# Mutating a minibinder against an unannotated Actinomycetes protein

The target is an unannotated protein from Actinomycetes, or possibly one domain of it.

Target sequence: MEEPGPDELVLTTERLRLRPWRVDEAPVLRPLWEERDPRVPPHRRPGPDGRPTVEELGRWIREQRPGTLGWLAVERRDAGDVVGHCGLLAGERVPAGEPEIAFELLRHAWHRGLATEAAAAVVGWADRSGHRRLWATVRRWNVASLRVLARVGFEPTDRVEPDDAHGDTLFLTRPMSPSVG

Starting binder: MKDLTLEELNERYDEAAERIEEAGKNSSEDDRLENALLYAELRRRGKATPEQDEKMDQYEGNQ

Computed backbone of the complex, before any changes:
């Protein structure tokens, strides 16, 4: 088992540890791809050629850089298993320095508040790290993700990107948390 | 939604929530979206109740 390096981000909550993926956890990433809603664009789901394979996902993990942005594996502290990931991503559709939050959990881990707990930890870290604003994008049909975002303080904006094939994309934002709330 | 009074906001939230609860698995995506957006506005105003927060956690679980 590989431990995080000294500069790698690790967040701990009541039930979760968010930390860098390990290469031997690549088999967890494949089911995350497989469980995505069929309405997402085809490149977001496994292709007819079977890609991305577990081996390709393992290489993706090895290529991750330690630092402040990127996907963190969501590990349950009691069971020790990884059930998904959550993180901050630099997006092409959002301003530099105002990253996009994203999160995905395996279906067996849903309905227990774990996505909210993971997202709250990432948001809390972002508040402490001087990020001024976070963004999120969500397909209008993905109401469960919208609920998580609302729960952790994201608010809808007027920006919508229409997409009849895959569902309109809603843009939400979260300004820096006030010091006295 | 920003133009709604708190009373109107809660009334619409409750109406959408009732339709969702009554329909169960058959609830419309529009009702679920409206309820979530109304909730987001209640959160933005600092007016979401603990009951509303807990209800959202019960619906959570997709990605």
């Amino acid at each position: 088992m590989e431990e995080p390096g000294p500069d790698e981000l690790v967040l701990t909550t009541e039930r979760l540890r968010l930390r860098p993926w390990r290469v031997d956890e690549a088999p967890v990433l494949r089911p995350l791809w497989e469980e995505r809603d069929p309405r997402v664009p085809p490149h977001r789901r496994p292709g007819p050629d079977g890609r991305p394979t577990v081996e390709e996902l393992g290489r993706w993990i090895r290529e991750q850089r330690p630092g402040t942005l990127g996907w963190l594996a969501v590990e349950r502290r009691d069971a020790g298993d990884v059930v998904g990931h959550c993180g901050l991503l630099a997006g092409e559709r959002v301003p530099a320095g105002e990253p996009e939050i994203a999160f995905e959990l395996l279906r067996h881990a849903w309905h227990r508040g774990l996505a909210t707990e993971a997202a709250a930890a990432v948001v809390g870290w972002a508040d402490r790290s001087g990020h001024r604003r976070l963004w999120a994008t969500v397909r209008r049909w993905n109401v469960a993700s919208l609920r998580v975002l609302a729960r952790v303080g994201f608010e809808p904006t007027d920006r919508v990107e229409p997409d009849d094939a895959h569902g309109d994309t809603l843009f939400l934002t979260r300004p820096m948390s006030p010091s006295v709330g | 939604m920003k133009d709604l009074t708190l009373e109107e906001l809660n009334e619409r939230y409750d109406e959408a929530a009732e339709r969702i609860e009554e329909a169960g698995k058959n609830s419309s995506e529009d009702d679920r979206l409206e309820n979530a957006l109304l909730y987001a506005e209640l959160r933005r105003r600092g007016k979401a109740t603990p009951e509303q927060d807990e209800k959202m956690d019960q619906y959570e679980g997709n990605q």

All structures and binding changes here are computed by a model, and none is measured.

## The binder's contact helices and C-terminal end

With R43Y and Q63I together, predicted binding improves greatly. In the binder's helix 2, R43 hydrogen-bonds to the backbone of target R151 but puts one positive charge beside another. Tyrosine removes that charge and lies against target A150 and R151. At the binder's C-terminus, Q63 rests on target F103, whereas I63 rests on E104. Binder K2 and E29 also gain salt bridges to target E155 and R140, while some helix 2 packing is lost. Relief of repulsion is a plausible benefit, though neither mutation can be credited alone. This mutant becomes the working design.

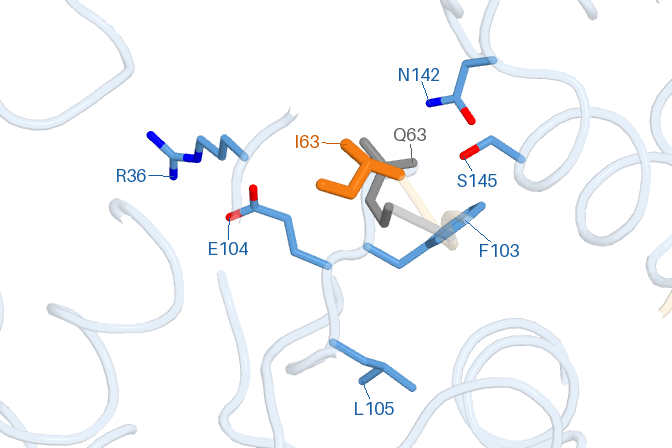
Q63I near target F103, E104 and S145, with the old side chain in gray, the new one in orange and target residues in blue. Throughout, dashed lines are the polar contacts of just the one model drawn; the text follows the consensus of the predictions, so the two can differ.

The binder with M56R is predicted to underperform the working design. M56, in helix 3, lies against target R147 and hydrogen-bonds to it through its own backbone. The arginine finds no lasting contact, and the binder shifts on the target. A positive side chain is probably a poor substitute for methionine's flexible, nonpolar surface here. M56 stays.

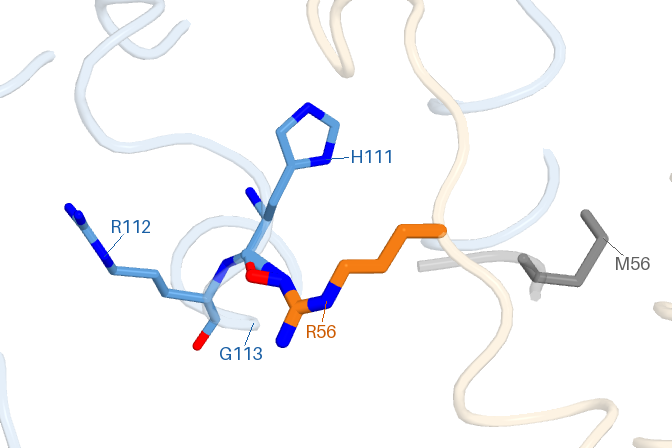
M56R near target H111, R112 and G113, with the old binder overlaid on the new pose.

## Helix 2 along the target surface

Under A36L, the modelled affinity moves downward. Binder A36 sits against target V143. Leucine reaches L146 and R147 instead, and the salt bridge from binder E29 to target R140 disappears. The extra bulk may keep the helix from settling as closely, so alanine is retained.

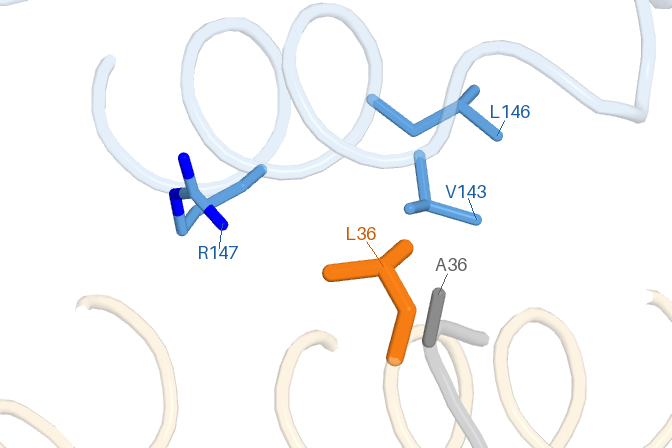
A36L beside target V143, L146 and R147.

Next is L37A, and the predicted verdict is a large loss. Binder L37 covers P156 in a target loop, and with alanine there the model cannot place the binder reliably. Leucine against a proline ring looks like a hydrophobic anchor that a methyl group is too short to supply. L37 stays.

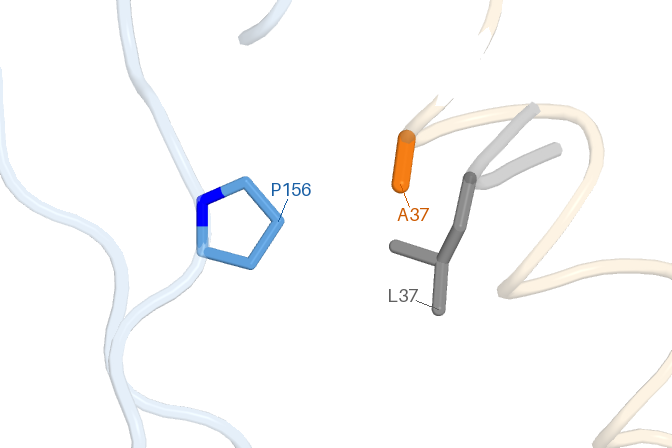
L37A next to target P156.

Predicted binding with Y39A worsens sharply. Binder Y39 hydrogen-bonds to target R151, while alanine makes no consistent contact. The E29 salt bridge to target R140 goes too, as does the bond from binder Y59's backbone to target R147. Tyrosine's reach and polar tip appear to help seat the helix, and it is kept.

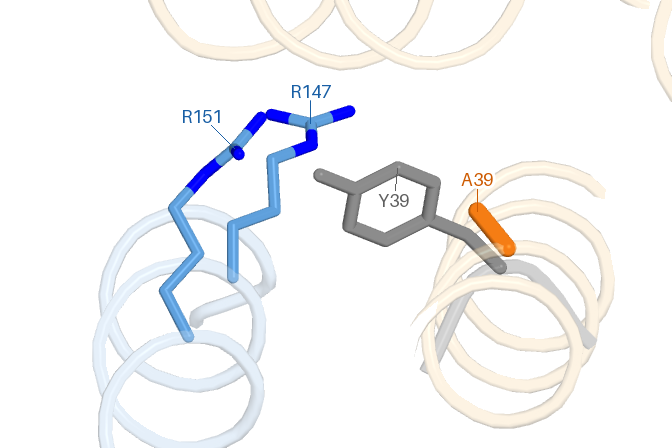
Y39A with target R147 and R151.

The binder with D30N roughly matches the working design in the predictions. Binder D30 forms a salt bridge with target R140, and asparagine replaces it with a hydrogen bond, suggesting that a neutral polar partner is enough. Links from binder R44 to target E155 and from Y59 to target R147 drop out at no evident cost, so neither alone is likely to explain a loss elsewhere. The working design keeps D30.

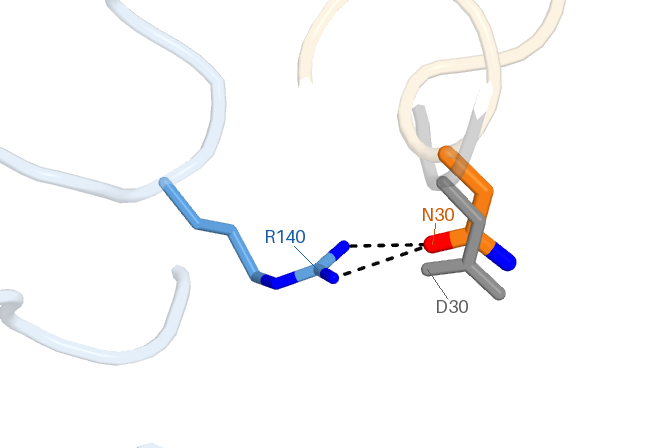
D30N beside target R140.

## The tail and helix 3

Under G61A, computed affinity falls. G61, in the binder's tail, only grazes target W110, A144 and R147, and alanine holds no contact. The E29–R140 and Y59–R147 links between binder and target also vanish. Glycine may allow a backbone bend that alanine resists, although the contacts do not establish this. G61 remains.

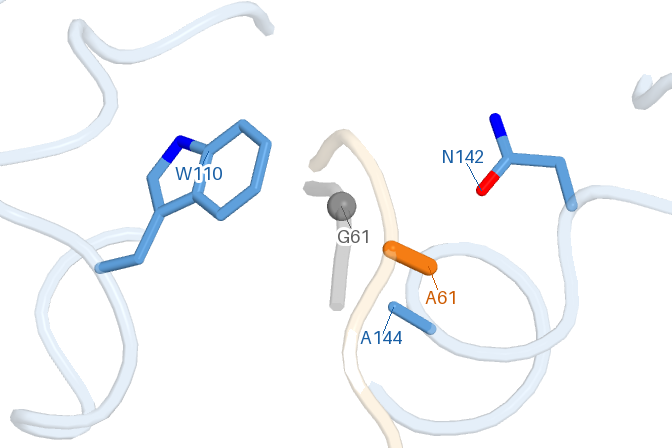
G61A near target W110, N142 and A144.

For I63N, the computed verdict is a gain. Where isoleucine only leans on target E104, N63 makes a backbone-to-backbone hydrogen bond with target F103, nestles against F103 and S145, and bonds to S145 through its backbone. Binder D57, E60 and N62 pick up contacts with target R147, H111 and E104, respectively. A compact polar residue seems to let the tail settle against the target's strand, where backbone groups offer hydrogen bonds. N63 joins the working design.

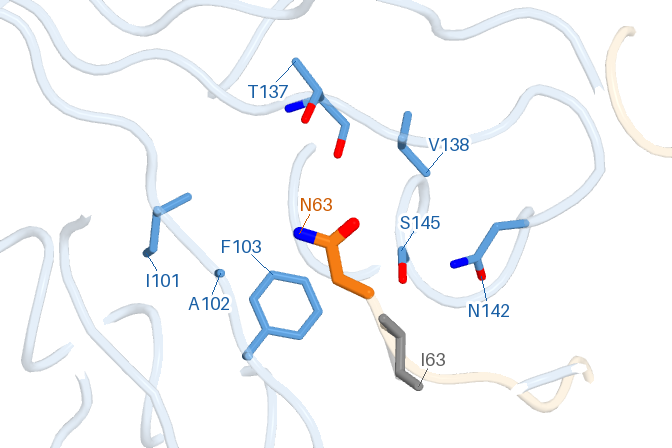
I63N among target F103, T137, V138 and S145.

With E60Q, modelled binding becomes much worse. E60, in the binder's tail, lies against target W110 and H111 and hydrogen-bonds to the histidine. Glutamine merely brushes target A144, the pose shifts, and binder D57 loses its backbone bonds to target H111 and R147. The two side chains are almost the same shape, which points to the negative charge as what holds this stretch in place. E60 stays.

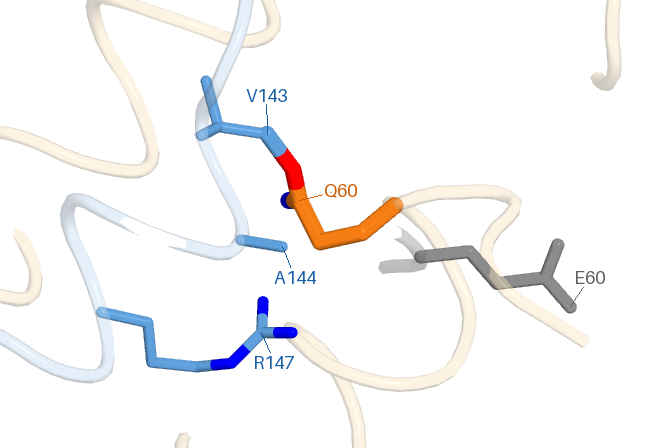
E60Q near target V143, A144 and R147, with the old binder overlaid on the new pose.

The binder with K55F is expected to outbind the working design. Neither lysine nor phenylalanine at this helix 3 position keeps in touch with the target, so the contacts do not explain the gain. An effect on the binder's own packing is possible but unproven. F55 is carried forward.

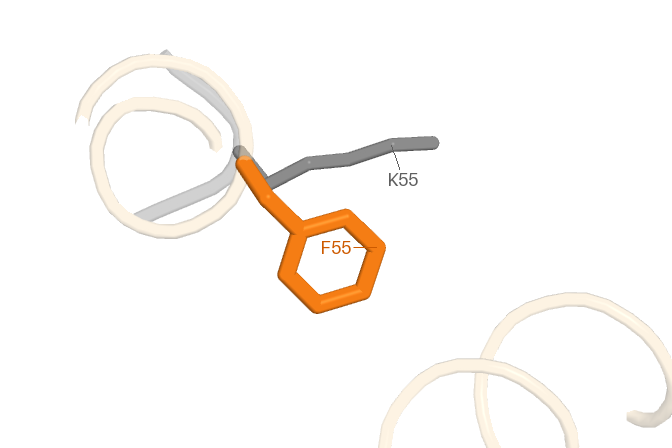
K55F, with no target residue close enough to be drawn.

Under D57S, predicted affinity declines. D57, in helix 3, forms a salt bridge with target R151, and its backbone hydrogen-bonds to target H111 and R147. Serine retains only glancing contact with the latter two. Backbone bonds from binder D53 to target R151 and from N63 to target S145 are also lost. A short, neutral side chain presumably cannot replace an acid on this arginine-rich surface, so D57 is kept.

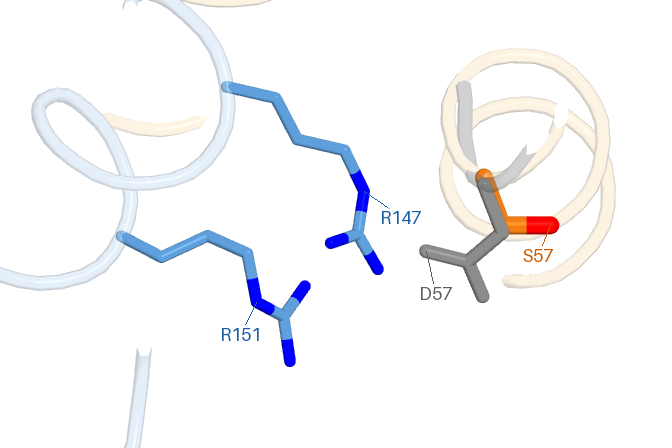
D57S beside target R147 and R151.

## Around the target's arginines and neighboring loops

Y43E comes next, with a predicted verdict of heavy loss. Glutamate touches target A150 and R151 just as binder Y43 does, but gains no salt bridge. Farther off, binder E60 lets go of target H111 and Y59 loses its bond to target R147. Even beside an arginine, an acid need not help: this spot seems to prefer tyrosine's broad, uncharged face. Y43 stays.

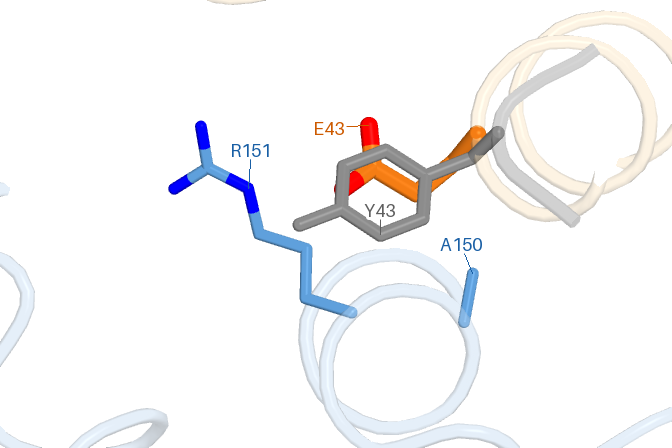
Y43E against target A150 and R151.

Computed binding with E60D holds about level. The shorter acid still touches target W110 and hydrogen-bonds to H111, giving up only its packing against the histidine. Set beside E60Q, this suggests that charge matters more than length at binder position 60. With no clear gain, the working design retains E60.

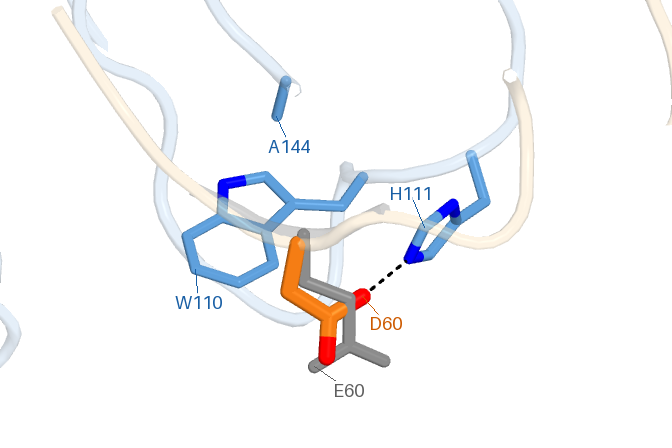
E60D near target W110, H111 and A144.

The binder with E29V and Y43W is predicted to fall far short of the working design. In helix 2, E29 forms salt bridges with target R39 and R140 and rests on W141, while Y43 covers target A150 and R151. The double mutant has no trustworthy modelled position. Valine cannot pair with the arginines, and tryptophan may be too bulky, but their effects cannot be separated. Neither is adopted.

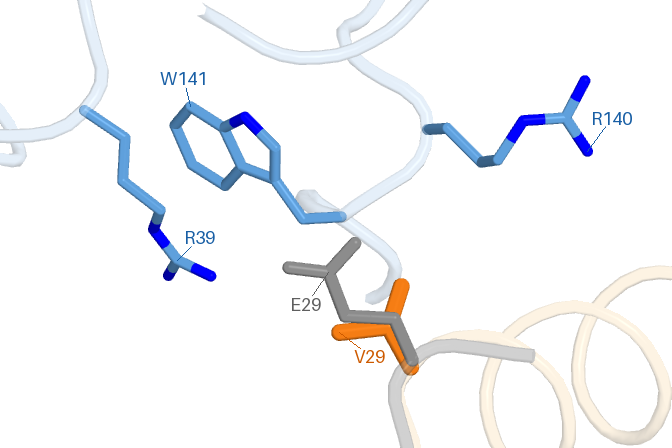
E29V near target R39, R140 and W141.

Under R44Y, the expected affinity drops steeply. R44, in helix 2, lies against target E155. Tyrosine keeps that contact and adds a hydrogen bond, and binder R32 and Y39 gain packing on target V143 and A150, but E29 loses its salt bridge to target R140. The contacts do not readily account for so large a fall, though removing a positive charge beside E155 may contribute. R44 stays.

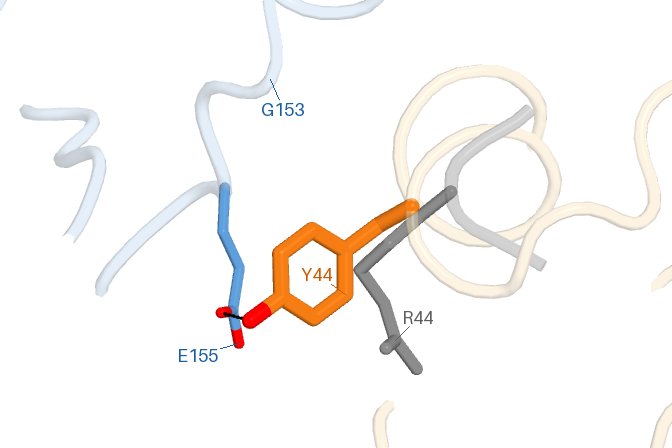
R44Y beside target G153 and E155.

For M56Y, the modelled verdict is a large loss. Tyrosine gives up binder M56's hold on target R147 and finds no stable replacement. Binder Y39 and Q52 now reach R147, but Y59 loses its bond to it and E60 comes away from target H111. Taken with M56R, this suggests that the site suits a slim nonpolar chain better than a charged or aromatic one. M56 is kept.

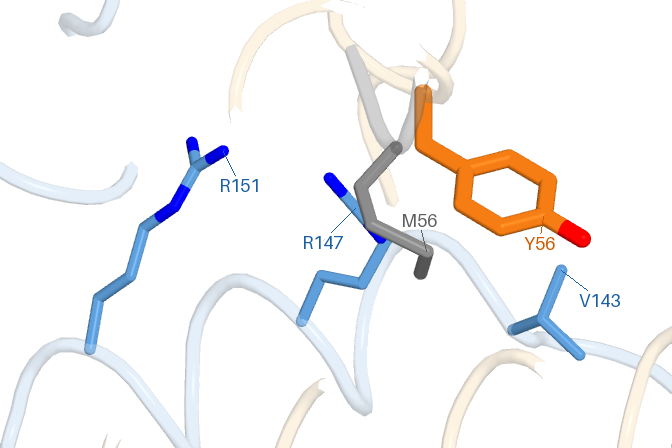
M56Y near target V143, R147 and R151.

Predicted binding with Y39H and D57N together worsens greatly. Both binder residues engage target R151, Y39 from helix 2 by a hydrogen bond and D57 from helix 3 by a salt bridge. After the mutations, the model finds no dependable arrangement of the complex. Histidine is shorter and asparagine lacks the charge, so either or both could be responsible. Neither is carried forward.

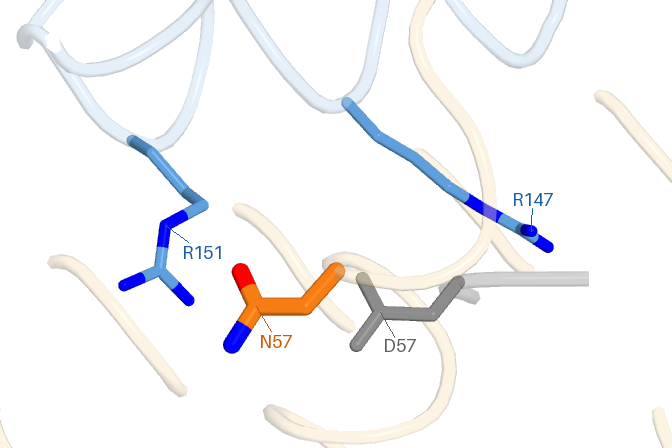
D57N beside target R147 and R151.

## What the target favors

The best design overall carries R43Y, K55F and Q63N, the last reached by way of isoleucine. It is predicted to bind far better than the start, with a confidently modelled interface.

Final binder: MKDLTLEELNERYDEAAERIEEAGKNSSEDDRLENALLYAELYRRGKATPEQDEFMDQYEGNN

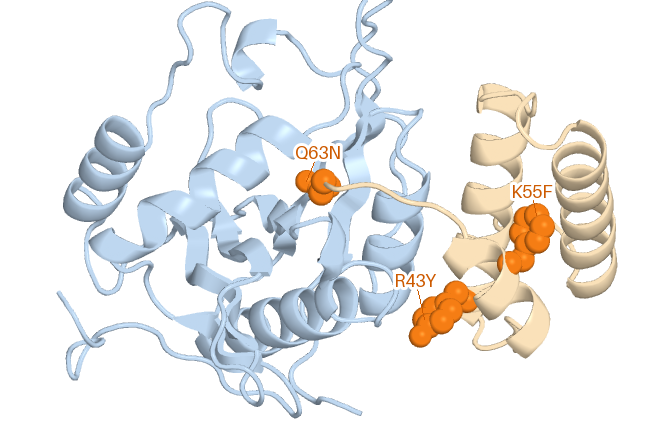
The whole final complex, with the target in pale blue, the binder in pale orange and side chains that differ from the start as orange spheres.

The predictions favor a binder that wraps the target helix from V143 to R151. Around target R151, they favor tyrosines at binder positions 39 and 43 and aspartate at 57. They also favor methionine at 56 against target R147, a small alanine at 36 against V143 and L146, leucine at 37 over P156, and arginine at 44 beside E155. Binder E29 pairs with target R39 and R140, though it is never mutated alone, while position 30 accepts aspartate or asparagine.

In the binder's tail, the predictions favor an acid at 60 for target H111, glycine at 61, and asparagine over isoleucine at 63, where the backbone pairs with target F103. Phenylalanine at 55 helps for reasons the interface does not show.

By these predictions, the changes to avoid are enlarging 36 or 61, trimming 37 or 39 to alanine, removing the charge at 44, 57 or 60, placing an acid at 43, and putting arginine or tyrosine at 56.